Nanobody substitutions against a pyridoxamine 5'-phosphate oxidase family protein

The nanobody covered a surface made of loops, short stretches of strand and the sides of two helices on a pyridoxamine 5'-phosphate oxidase family protein from Methanonatronarchaeia. No binding was measured, and every structure and outcome described here came from computational prediction.

Target sequence: MARLTDELMEFMENNPAELATADKDGVPHVAPKGSVVVVDEDTIAYAEMYPEGRSAQNVRETGKAAVSIVDYPNQKAYMIRGDAELKDEGDSYKKIVEVIEQLPVDLPTPKYAGIIRIKEVINHSVGPEAGEKI

Starting nanobody: EVQLVESGGGLVQAGGSLRLSCAASGFKRIIFLTTWYRQAPGKEREWVAAIFYDGAIYYADSVKGRFTISRDNSKNTVYLQMNSLKPEDTAVYYCNVYVLGVSGSISNYWGQGTQVTVSS

Residues are numbered sequentially along each chain, without an antibody numbering scheme. Each variant was made from, and compared with, the baseline, meaning the best design up to that point.

The first variant had methionine in place of the binder's Tyr53, a CDR2 residue that lay against the target's Pro32, Lys33 and Gly34. Expected affinity was essentially unchanged, and the starting design remained the baseline. Methionine kept Pro32 and Lys33 but lost Gly34, suggesting that this loop did not need an aromatic partner.

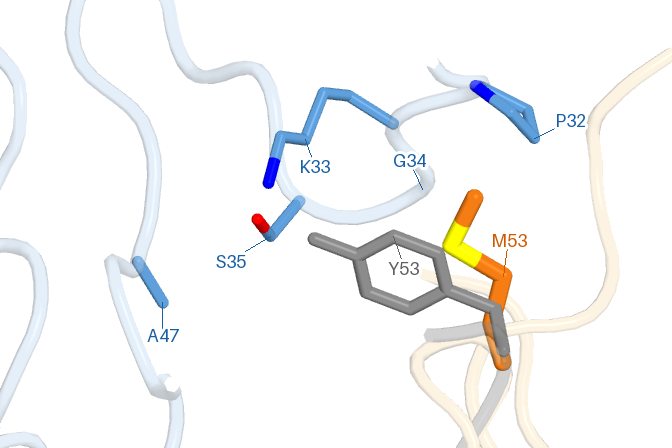
Methionine in place of Tyr53 near target Pro32, Lys33 and Gly34, with the old side chain gray, the new one orange and target residues blue. The close-ups each come from a single predicted structure, whose polar contacts are dashed; some don't hold up in repeat predictions, and the text doesn't count them.

Next came tyrosine in place of Asp54, which packed against the target's Met49 and Tyr50 and hydrogen bonded to Tyr50 through its backbone. The calculation had no real preference, so aspartate stayed. Tyrosine preserved these contacts, as might be expected for the bond, which needed no particular side chain.

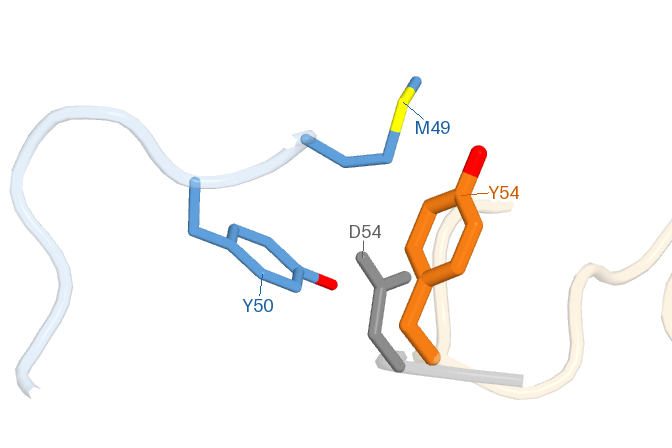
Tyrosine in place of Asp54 beside target Met49 and Tyr50.

In CDR3, tryptophan was tried in place of Leu100, which rested on the target's Ser35 and Val99. This variant was expected to be a much weaker binder and was dropped. The model could not place it reliably on the target, perhaps because the indole was too large for the space between loop and helix.

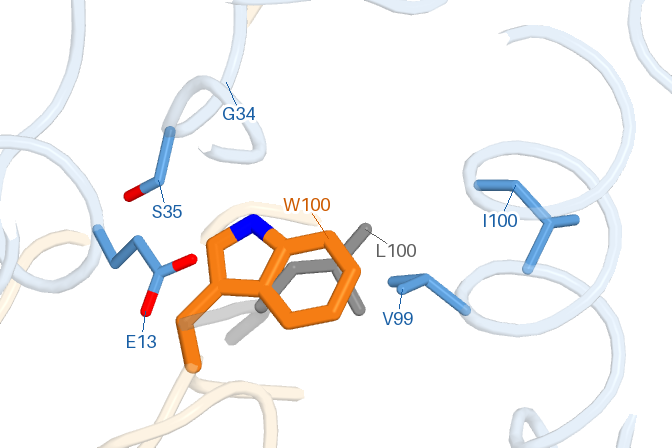
Tryptophan in place of Leu100 near target Ser35 and Val99.

Isoleucine in place of Tyr53 was paired with glutamine in place of Ala56. The tyrosine covered target Pro32 through Gly34, while the alanine touched target Tyr50 and bonded to it through the backbone. The pair left expected affinity about level and was not kept. Isoleucine only grazed Gly34, whereas glutamine retained Tyr50 and added packing and a hydrogen bond to the backbone of Met49. A loss and a gain may have cancelled.

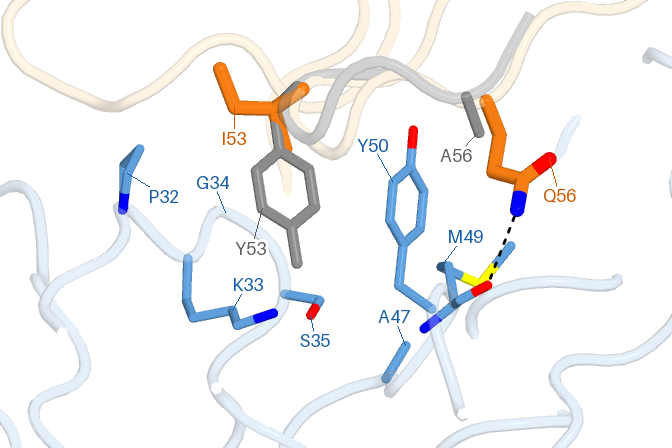
Isoleucine in place of Tyr53 and glutamine in place of Ala56, with target Pro32 to Ser35, Met49 and Tyr50.

Another variant combined histidine in place of CDR1 Leu33, which touched target Leu103, with leucine in place of Asp54, beside target Met49 and Tyr50. It was strongly disfavored by the calculation and set aside. No dependable binding arrangement emerged. A polar ring may have suited the hydrophobic Leu103 poorly, but neither substitution was tested alone.

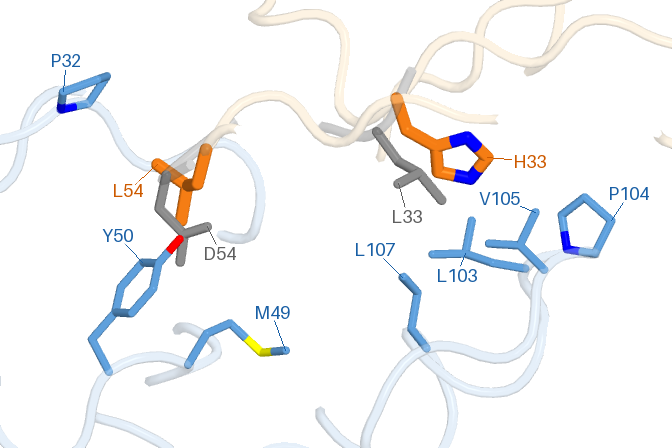
Histidine in place of Leu33 and leucine in place of Asp54, with target Leu103, Met49 and Tyr50.

Methionine in place of Asp54, again next to target Met49 and Tyr50, was tested with phenylalanine in place of Val102. This CDR3 valine packed against target Met12, Glu13 and Val38, and its backbone bonded to the latter two. The combination was expected to reduce affinity sharply and was discarded. Its placement was too uncertain to reveal which substitution was responsible.

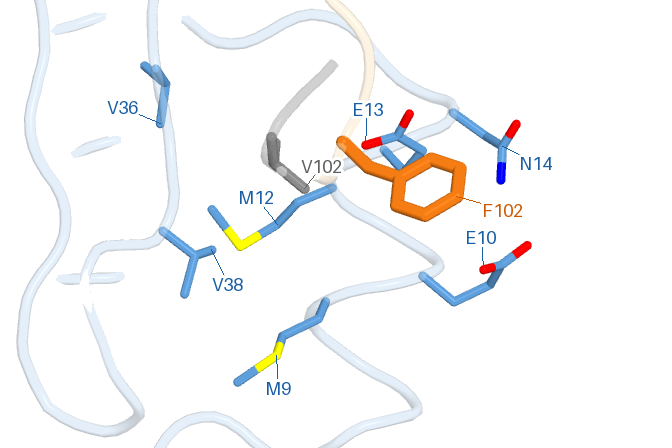
Phenylalanine in place of Val102 near target Met12, Glu13 and Val38, with the variant superimposed on the earlier design's pose.

Phenylalanine in place of Tyr53, over target Pro32 through Gly34, came together with glutamate in place of Tyr58, which leaned on target Leu107 and Pro108. The variant was expected to bind about as well as the baseline, which stood. Phenylalanine kept the old contacts and added Ser35. Glutamate still reached Leu107 and Pro108, presumably with the nonpolar part of its side chain.

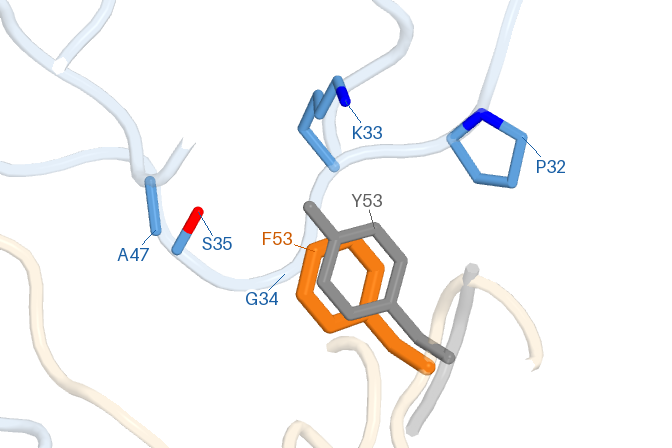
Phenylalanine in place of Tyr53 against target Pro32 to Ser35.

Phenylalanine was then put in place of Tyr58 alone, at the same contact with target Leu107 and Pro108. The calculation disfavored it heavily, and tyrosine was retained. The complex could not be modelled with confidence, and the earlier contacts did not explain why losing a hydroxyl mattered so much. Since glutamate had been tolerated in a pair, this position may prefer a polar tip.

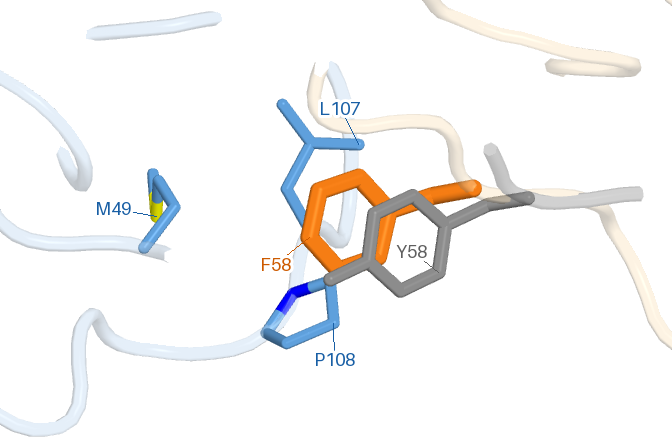
Phenylalanine in place of Tyr58 near target Leu107 and Pro108.

The next variant carried histidine in place of Ile30 and glutamate in place of Asp54. The CDR1 isoleucine touched target Pro16, Pro32 and Gly34, and the aspartate sat by target Met49 and Tyr50. Together they were expected to enhance affinity, and this became the baseline. Histidine kept Pro16, while the longer glutamate kept Met49 and reached Pro32 and Lys33. Both hydrogen bonded to the backbone of Gly34. Polar partners for this exposed backbone plausibly helped, though the credit could not be divided.

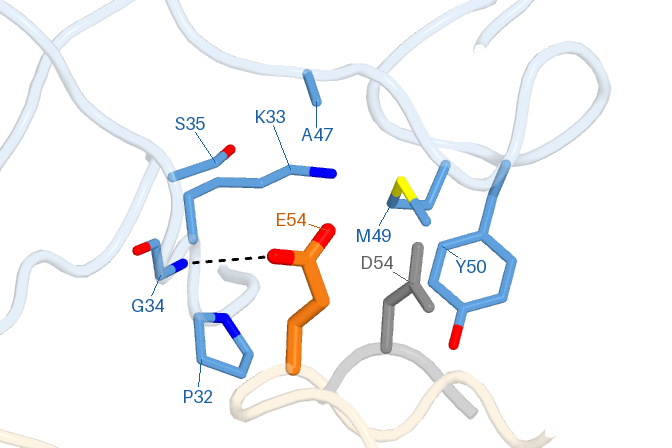
Glutamate in place of Asp54 among target Pro32, Lys33, Gly34, Met49 and Tyr50.

On that baseline, alanine was tried in place of Leu100, which now touched target Ser35, Val37 and Val99. A much weaker binder was expected, so leucine stayed. Alanine made only faint contact with target Glu13 and Ser35. The binder's Glu54 also lost its bond to target Gly34, although its Gly55 and Ala56 gained contact with target Tyr50. In this setting, the lost packing may have let the nanobody shift.

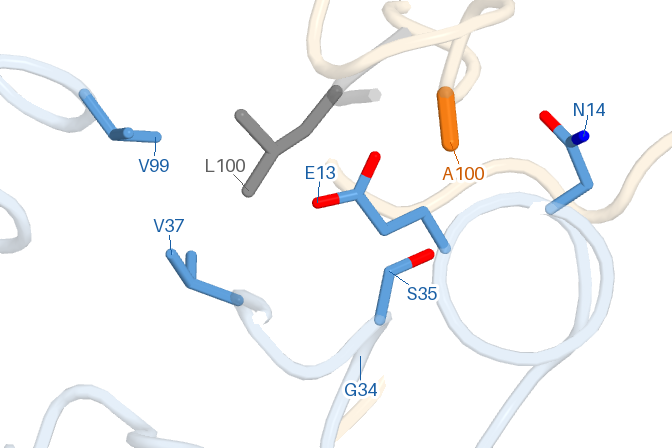
Alanine in place of Leu100 near target Glu13, Ser35, Val37 and Val99.

Asparagine in place of Tyr98 altered a CDR3 residue that lay on target Leu103 and Pro104. The calculation favored it, and it was carried forward. Asparagine touched only Leu103, but the backbone of the binder's Ile106 gained a hydrogen bond to target Gln102. The smaller side chain may have let CDR3 settle against the end of that helix.

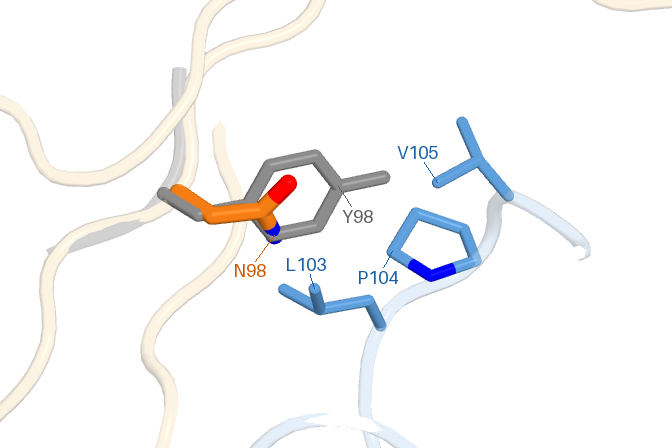
Asparagine in place of Tyr98 beside target Leu103 and Pro104.

Leucine in place of Tyr53 was then combined with alanine in place of Leu100. The tyrosine now touched target Pro16, Lys33 and Gly34, and Leu100 still met target Ser35, Val37 and Val99. This variant was expected to be a stronger binder and became the baseline. Leu53 packed against target Pro32 and Lys33, while Ala100 scarcely reached the target. In CDR1, Lys28 gained target Asn14, and Arg29 traded a salt bridge with target Glu13 for bonds to the backbone of Met12 and Val36. The binder's His30 lost its bond to target Gly34. Alanine's effect thus appeared to depend on context: Leu53, Asn98 or both may have allowed a fit that no longer needed leucine at 100.

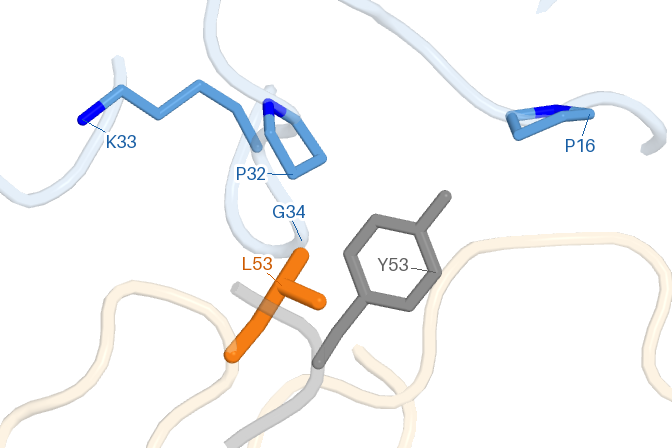
Leucine in place of Tyr53 near target Pro16, Pro32, Lys33 and Gly34.

Lysine in place of Tyr58 revisited the contact with target Leu107 and Pro108. No appreciable change in affinity was expected, and tyrosine remained. Lysine kept Leu107, lost Pro108 and bonded to the backbone of target Asp106. This fitted the idea that a nonpolar stem with a polar end suited the position, whatever its charge.

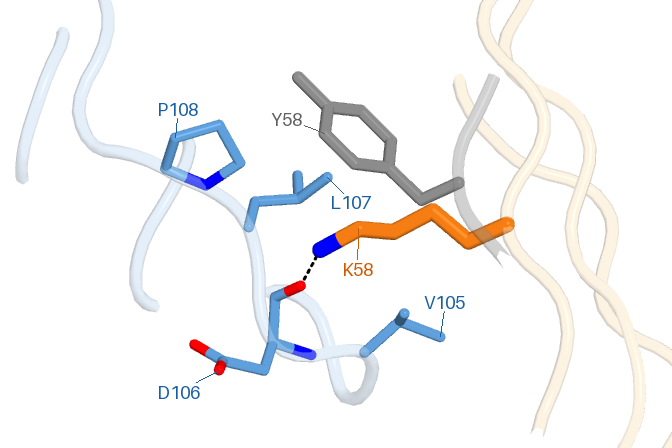
Lysine in place of Tyr58 beside target Asp106, Leu107 and Pro108.

Histidine was tested in place of Val102, which packed against target Met12 and Glu13 and made backbone bonds to Glu13 and Val38. The calculation neither favored nor disfavored it, and valine was kept. Histidine preserved those bonds, added packing with Met9 and Val38, and bonded to Glu13 through its side chain. The binder's Tyr37, however, lost target Pro104 and Val105, possibly offsetting the gain. A ring could evidently fit here, so bulk alone was a doubtful explanation for the earlier phenylalanine result.

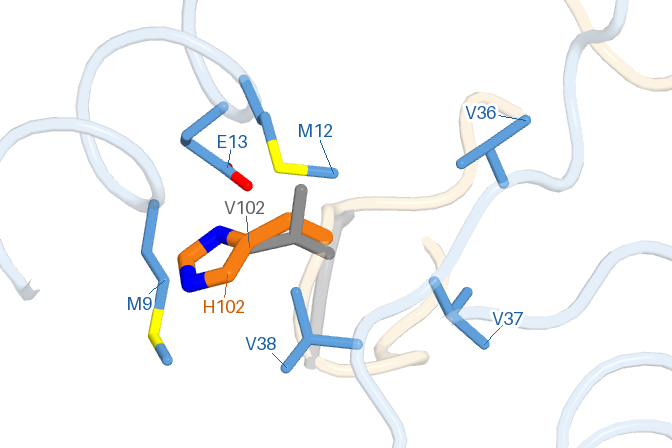
Histidine in place of Val102 among target Met9, Met12, Glu13 and Val38.

Glutamate in place of Leu53, which lay on target Pro32 and Lys33, was paired with proline in place of CDR3 Gly104, whose backbone bonded to target Gln102. The pair was expected to reduce affinity greatly and was rejected. The model found no convincing placement. Proline restricts the backbone and cannot donate an amide hydrogen bond, while glutamate put charge where only uncharged residues had been tolerated, so either could have contributed.

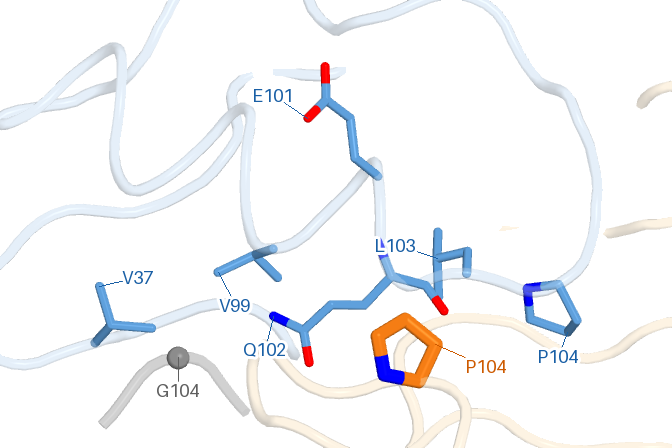
Proline in place of Gly104 near target Gln102, with the variant superimposed on the earlier design's pose.

Valine in place of His30 accompanied tryptophan in place of Asn98. The histidine packed against target Pro16, Pro32 and Lys33 and by now bonded to Glu18 and the backbone of Ala17, while the asparagine touched target Leu103 and Pro104. The variant was expected to be a far weaker binder and was not adopted. Its position on the target was unresolved. Valine could not make histidine's side-chain bonds, and tryptophan added bulk where a smaller residue had been preferred, but their effects were not separated.

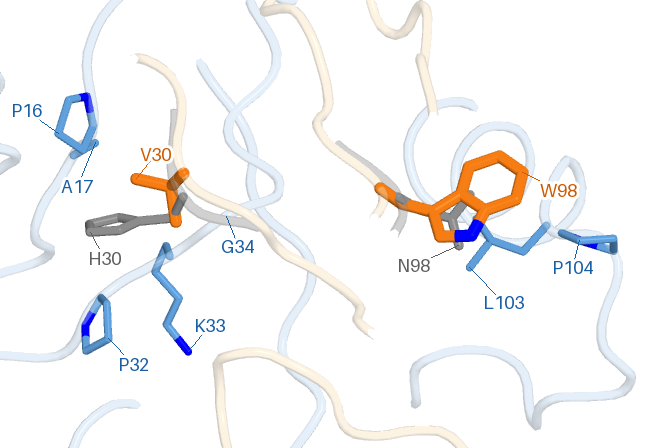
Valine in place of His30 and tryptophan in place of Asn98, with target Pro16, Ala17, Pro32, Leu103 and Pro104.

Valine was tried in place of Ala56, whose contact at this stage was a backbone bond to target Tyr50. The substitution was expected to enhance affinity and was kept. Valine preserved the bond and packed against both Met49 and Tyr50, probably burying more of their nonpolar surface. The binder's Tyr37 lost target Pro104 and Val105, and its His30 lost target Lys33, without cancelling the gain.

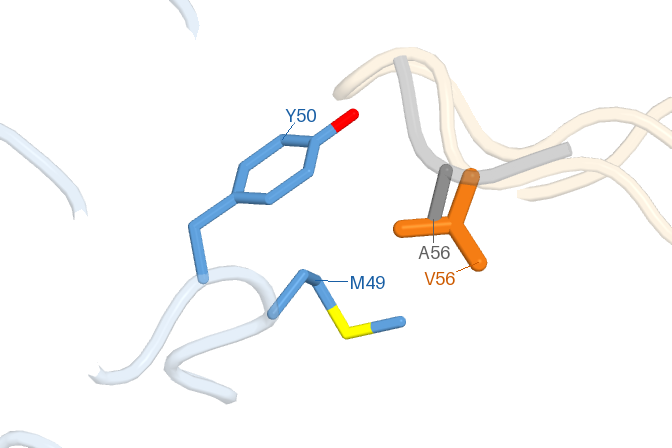
Valine in place of Ala56 against target Met49 and Tyr50.

That variant was the best overall, carrying His30, Leu53, Glu54, Val56, Asn98 and Ala100. Its interface was modelled with confidence, and it was expected to be a much stronger binder than the starting design.

Final nanobody: EVQLVESGGGLVQAGGSLRLSCAASGFKRHIFLTTWYRQAPGKEREWVAAIFLEGVIYYADSVKGRFTISRDNSKNTVYLQMNSLKPEDTAVYYCNVNVAGVSGSISNYWGQGTQVTVSS

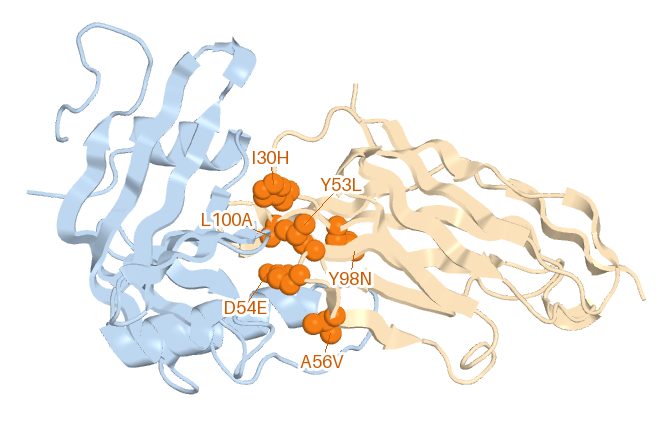
The whole final complex, with the target pale blue, the binder pale orange and side chains that differ from the start as orange spheres.

Taken together, the predictions favored hydrophobic cover for the target's Leu103, Val105 and Leu107, supplied mainly by the binder's Phe32, Leu33, Trp47, Phe52 and Ile106, along with backbone bonds from CDR3 to target Glu13, Val38 and Gln102. Binder positions 30 and 54 were favored as a polar pair, with histidine finally bonding to target Ala17 and Glu18 and glutamate forming a salt bridge with target Lys33. The calculation also preferred a compact hydrophobic residue at binder position 56 against target Met49 and Tyr50, and asparagine over tyrosine at 98. It accepted varied uncharged residues at 53, polar-tipped ones at 58, and valine or histidine at 102.

The predictions argued against tryptophan at binder position 100 and phenylalanine at 58, and supported alanine at 100 only alongside Leu53 and Asn98. Histidine at 33, leucine or methionine at 54, phenylalanine at 102, glutamate at 53, proline at 104, valine at 30 and tryptophan at 98 were disfavored only in pairs, so each remained suspect without being individually ruled out.